Q: A cysteine sits midway along a strand at the binding site on UPF0102 protein DD236_09840, from Ancrocorticia populi. How does this 72-residue minibinder meet it?

Target: MSTASSAVETPHILRPPYRDEQIDLGKEWDPPELRCGSTTQELGVWGEEVAYRHLRARSIQILERNWRCRRGEIDLICYDPARGSIFACEVKTRRDHGRVPAIESISRAKLARLRQLLAFWISTHNMHAELLEIDVIAITVSADHSWNLCHIEGVL

Starting binder: MSDRRVRVHIPVFDPSGEKLVDLEFDFDADRVTAAEIFARIDDRLDEAKRRGPIRPPIAMVMSADAYAVYLR

A: The binder's third strand pairs with the target strand carrying Cys150, while its helices lie against target Val100 and Ile103. All structures and binding effects here are computed, not measured.

Q: Binder Met62 pairs with target His151 and Glu153, and both it and binder Tyr67 touch target Ile152. What would you anticipate from M62A with Y67M?

A: Essentially no predicted change, so the baseline stays. The binder docks differently, with Ala62 losing the pairing and Met67 against Ile152, so the tie says little about either side chain.

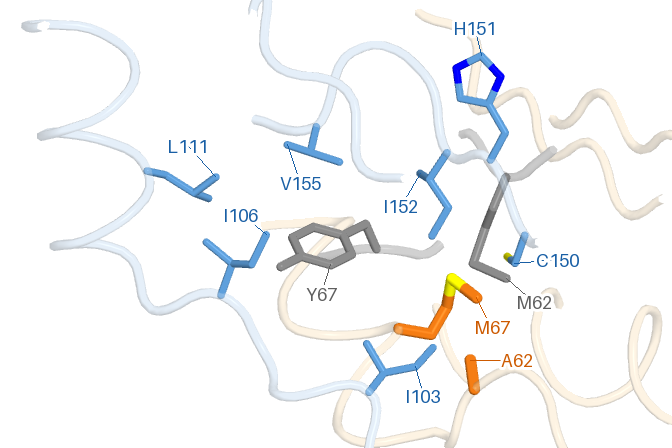
M62A and Y67M near target His151 and Ile152, with old side chains gray, new ones orange and target residues blue. Here and below, any dashes link polar atoms that lie close in one sampled model; only those that persist from model to model count as bonds in the text.

Q: Binder Pro15 rests on target Trp29, and binder Val61 on target Arg58 and Glu153. Up, down or flat after P15Y with V61E?

A: Sharply down in the prediction, with no reliable pose. Glutamate might repel Glu153, though Tyr15 could also be responsible.

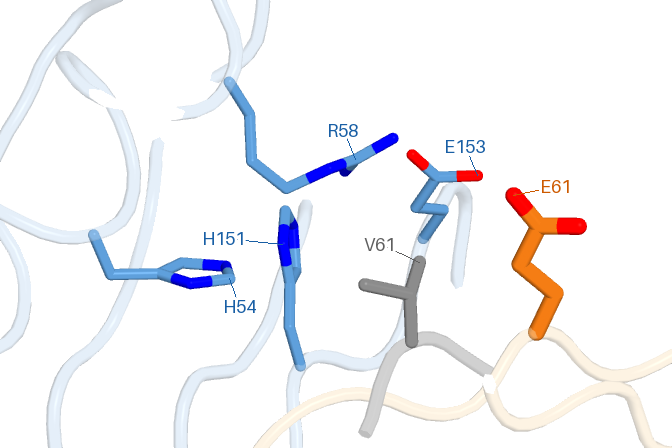
V61E overlaid on the baseline pose, near target Arg58 and Glu153.

Q: Are P15S and Y67L tolerated, given that the proline touches target Trp29 and the tyrosine target Ile152 and Val155?

A: No, predicted affinity falls. The placement is uncertain, so contacts cannot explain why.

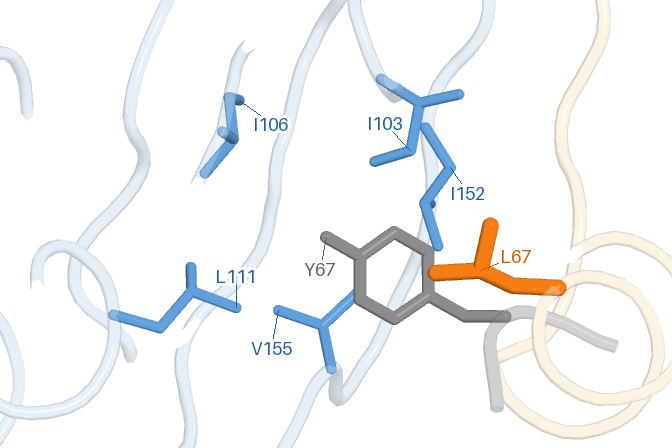
Y67L near target Ile152 and Val155.

Q: Binder Val61 lies against target Arg58 and Glu153, while Leu71, in the second helix, has no steady partner. What do you expect from V61H with L71M?

A: A predicted improvement, and this becomes the baseline. His61 hydrogen-bonds to Arg58, and Met71 grazes target Ile103. The pose shifts, letting binder Tyr67 bond to the backbone of target Ile106. Either mutation could be behind the gain.

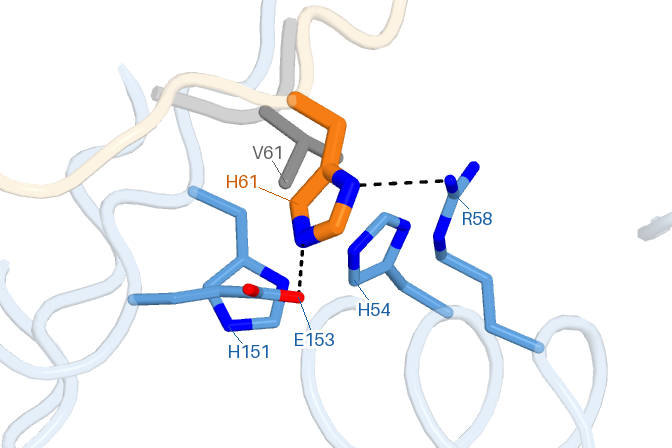
V61H near target Arg58, His151 and Glu153.

Q: Binder Arg55 forms a salt bridge with target Asp30, and binder Met60 and Met62 pair with the target strand, flanking Cys150. Which way does binding go with R55Q, M60R and M62I?

A: Far down, by prediction, and no dependable pose emerges. Losing a salt bridge and pushing a charge into a nonpolar contact are both plausible causes.

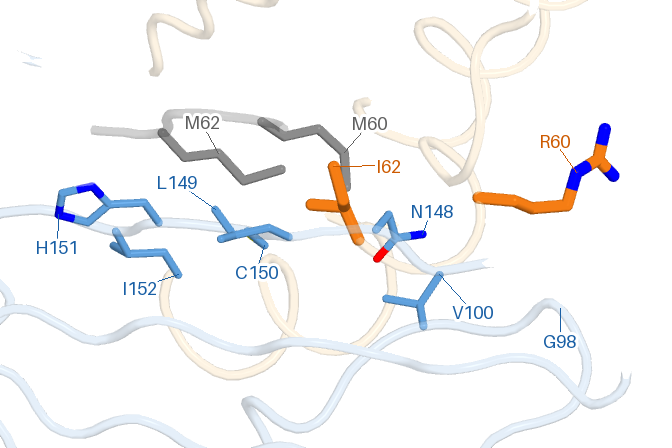
M60R and M62I overlaid on the baseline pose, around target Cys150.

Q: Binder Ala64 makes a backbone bond to target Glu153, while Tyr67 and Tyr70 cover target Ile103 and bond to nearby backbone. Does affinity survive A64I, Y67L and Y70L?

A: No, the predicted loss is large, and the docking is unresolved. Leucine side chains cannot make those hydrogen bonds, and isoleucine may crowd the turn at 64.

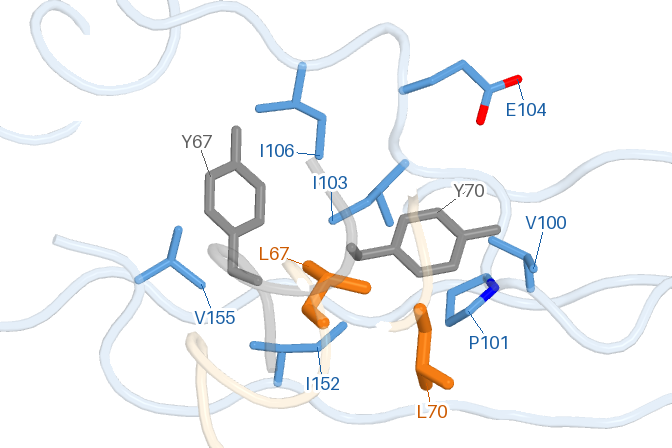
Y67L and Y70L near target Val100, Ile103 and Ile106.

Q: Binder His61 bonds to target Arg58, Tyr67 to the backbone of target Ile106, and Tyr70 to that of target Val100. What would H61V, Y67R and Y70L bring?

A: A large predicted improvement, giving a new baseline. Arg67 keeps the Ile106 bond and joins Leu70 against target Ile103, as does binder Met71. Arginine plausibly suits this spot by offering a nonpolar stem and a hydrogen-bonding tip. The restored Val61 still touches Arg58, so the histidine's bond looks dispensable.

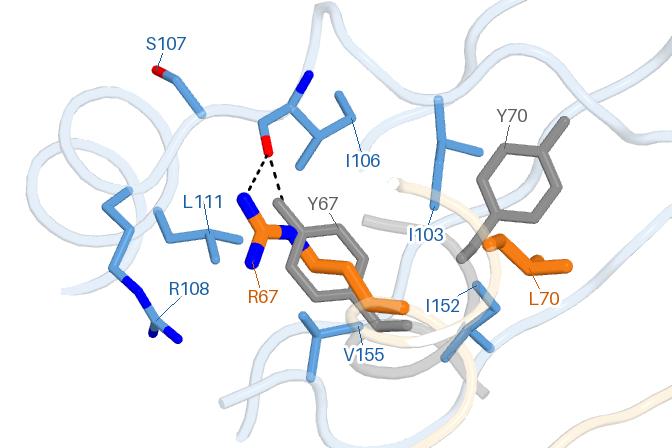
Y67R and Y70L near target Ile103, Ile106 and Leu111.

Q: Binder Met62 touches target Cys150, and binder Arg67 holds the backbone of target Ile106. Up, down or flat for M62F with R67L?

A: Steeply down, as computed. Phe62 keeps the strand pairing, but Leu67 touches target Ile152 instead and the pose shifts. Each candidate with Leu67 has declined, which hints that this position benefits from reach, although leucine never comes alone.

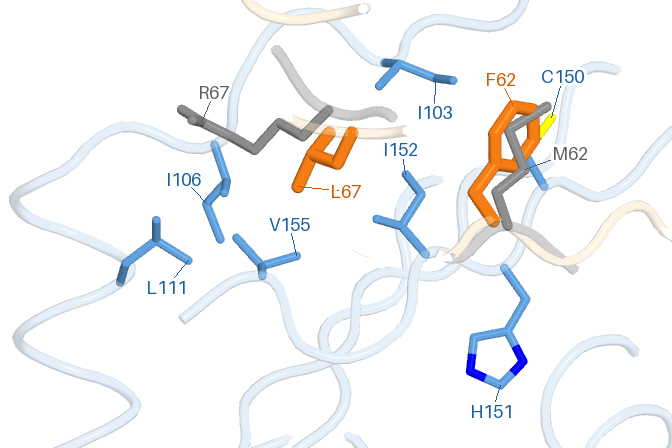
M62F and R67L near target Ile106, Cys150 and Ile152.

Q: Binder Phe13 brushes target Gly26, Arg55 now pairs with target Glu28, and binder Ile58 makes a backbone bond to target Leu149. Are F13L, R55F and I58N tolerated?

A: No, predicted affinity drops heavily, without a trustworthy pose. Phenylalanine cannot form the salt bridge, and asparagine favors strands less than isoleucine does, so either may contribute.

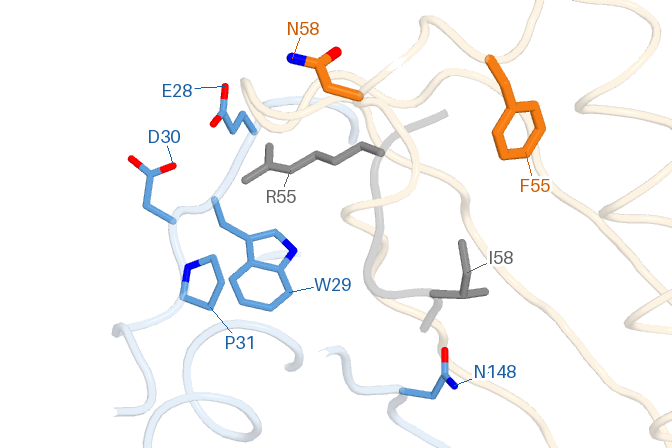
R55F and I58N overlaid on the baseline pose, near target Glu28, Asp30 and Asn148.

Q: Binder Arg7 has no steady contact, and binder Ala59 just reaches target His54 and Leu149. What do you anticipate from R7E with A59M?

A: A large predicted decline. Glu7 stays clear, while Met59 presses on target Trp29, Trp147 and Leu149. The pose shifts, and binder His9 loses its bond to target Arg58. The added bulk may displace the binder.

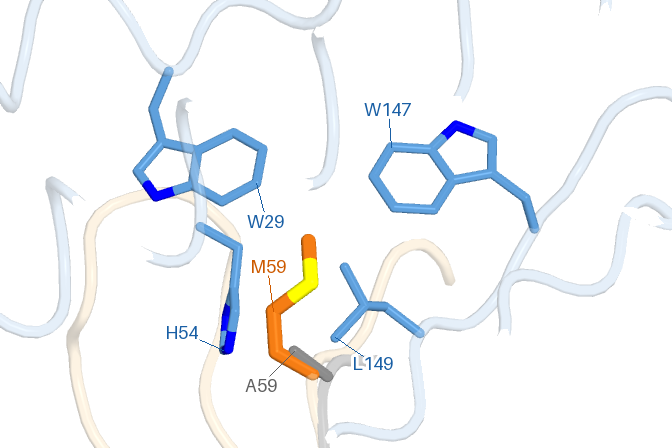
A59M among target Trp29, Trp147 and Leu149.

Q: Binder Asp42, in the first helix, forms a salt bridge with target Arg99, and binder Ile58 pairs with target Leu149. Where does binding move after D42Q with I58V?

A: Far down in the model. Val58 keeps its backbone bond, but the salt bridge disappears and binder Phe38 leaves Arg99 as the pose shifts. The lost charge is the likelier cause.

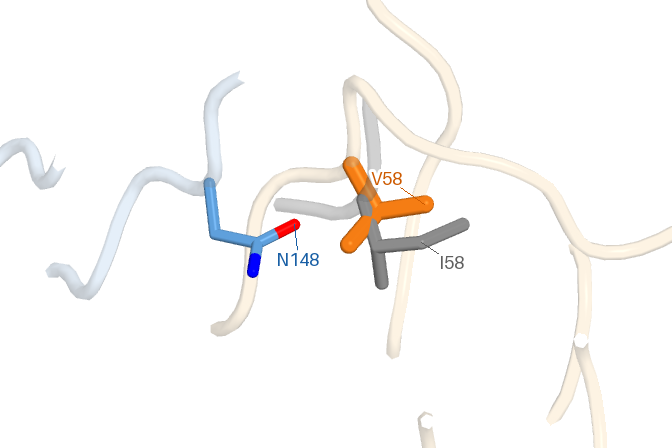
I58V beside target Asn148.

Q: In the binder's loops, Pro56 has no steady partner and Ala64 has been seen bonding to the backbone of target Glu153. Are P56Y and A64G tolerated?

A: Yes, and predicted affinity even improves, so both enter the baseline. Neither new residue holds a steady contact, but binder Pro57 gains target Pro31, and binder Leu70 gains target Ile152. Freer loops may help these neighbors settle.

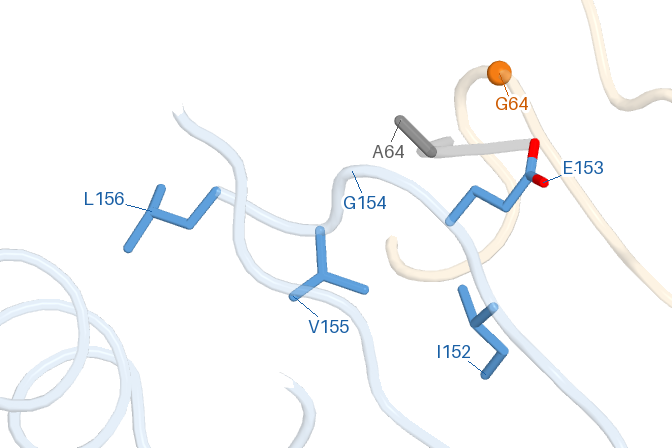
A64G near target Glu153 and Val155.

Q: Binder His9 bonds to target Arg58, and binder Val61 lies against Arg58, His151 and Glu153 of the target. What would you expect of H9A with V61Q?

A: A severe predicted decline, with no convincing pose. Both mutations alter contacts with Arg58. Since position 61 has accepted polar histidine, polarity alone is an unlikely explanation.

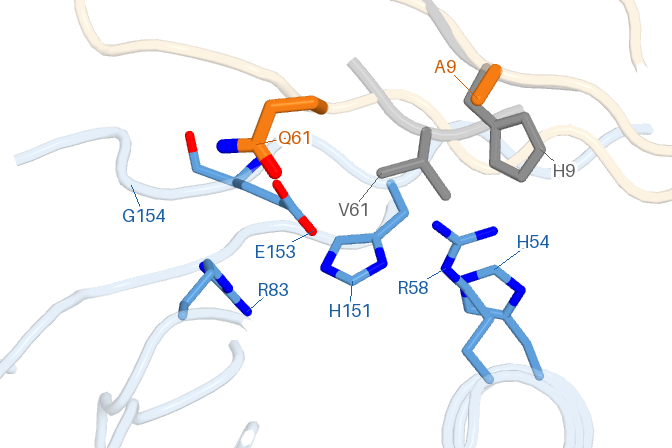
H9A and V61Q overlaid on the baseline pose, near target Arg58 and Glu153.

Q: Binder Phe38 covers target Arg99, Val100 and Pro101, Asp42 pairs with that arginine, and binder Ala59 touches target Leu149. Up, down or flat with F38Y, D42R and A59S?

A: Predicted binding goes sharply down. Tyr38 gains a bond to the Pro101 backbone, but Ser59 only skims Leu149, the salt bridge is gone and the pose shifts. Arg42 probably repels Arg99.

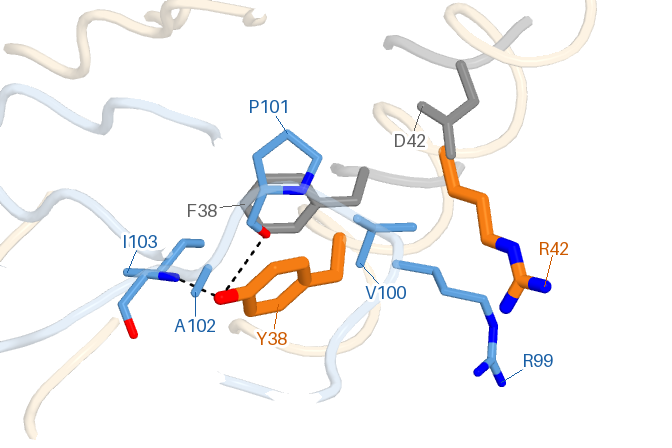
F38Y and D42R near target Arg99, Val100 and Pro101.

Q: Binder His9 bonds to target Arg58, Ala66 grazes target Ile152, and Leu70 sits on target Ile103 and Ile152. Can the binder take H9D, A66S and L70Y without losing affinity?

A: No, the computed loss is large and the pose is uncertain. Tyr70 was accommodated earlier and aspartate could attract Arg58, so the cause is unclear, though both candidates replacing His9 fare badly.

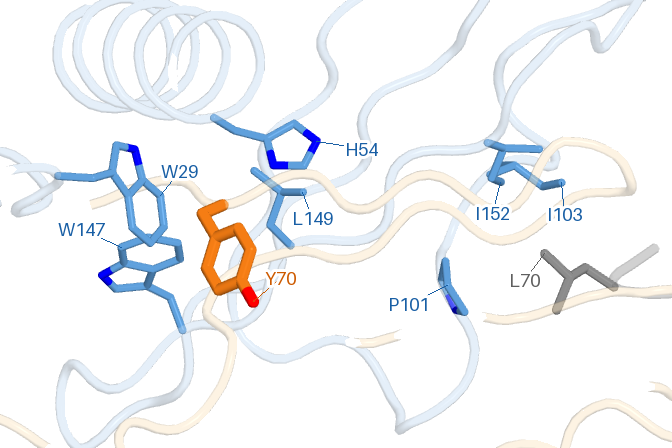
L70Y overlaid on the baseline pose, near target Ile103 and Ile152.

Q: Binder Pro57 rests on target Pro31 and Trp147, and binder Leu70 on target Ile103 and Ile152. What outcome do you anticipate for P57A with L70A?

A: A large predicted decline. The binder docks differently, with Ala57 just reaching target Glu153 and Ala70 holding nothing steadily. Trimming both side chains probably removes nonpolar support at opposite ends of the interface.

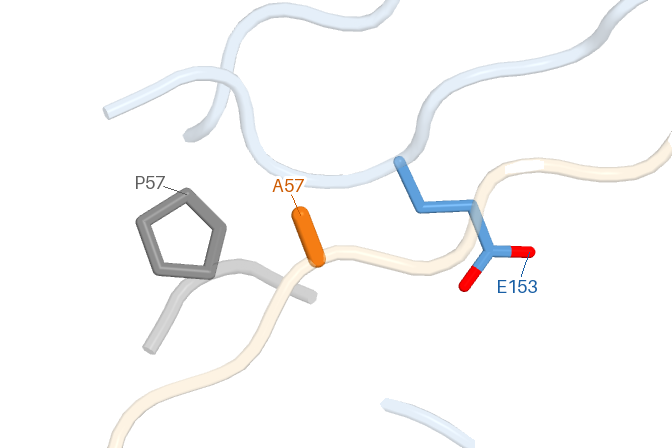
P57A near target Glu153, with the old binder overlaid on the new pose.

Q: Which design comes out best overall?

A: The candidate that introduces P56Y and A64G, also carrying Y67R, Y70L and L71M. It is predicted to bind far better than the start, with a confidently modelled interface.

Final binder: MSDRRVRVHIPVFDPSGEKLVDLEFDFDADRVTAAEIFARIDDRLDEAKRRGPIRYPIAMVMSGDARAVLMR

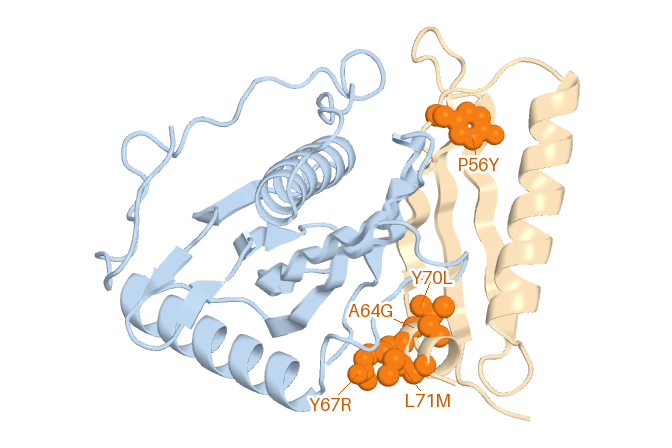
The final complex, with the target pale blue, the binder pale orange and side chains that differ from the start as orange spheres.

Q: What does this target want from a binder?

A: The predictions favor a strand at binder positions 58 to 62, paired with target Leu149, His151 and Glu153. It carries a small alanine at 59, methionines at 60 and 62 around target Cys150, and valine or possibly histidine at 61. Target Ile103 is best covered by nonpolar Leu70 and Met71, with a long, hydrogen-bonding Arg67 reaching the target Ile106 backbone.

Around that core, the models favor binder Phe38 on target Val100, Pro57 on target Trp147, and complementary polar partners: Asp42 for target Arg99, His9 for target Arg58, and Arg55 for target Glu28 or Asp30. They suggest avoiding loss of those partners, bulk at 59, charge at 60 or 61, leucine at 67 and alanine at 70. Every candidate combines mutations, so these individual preferences remain inferences.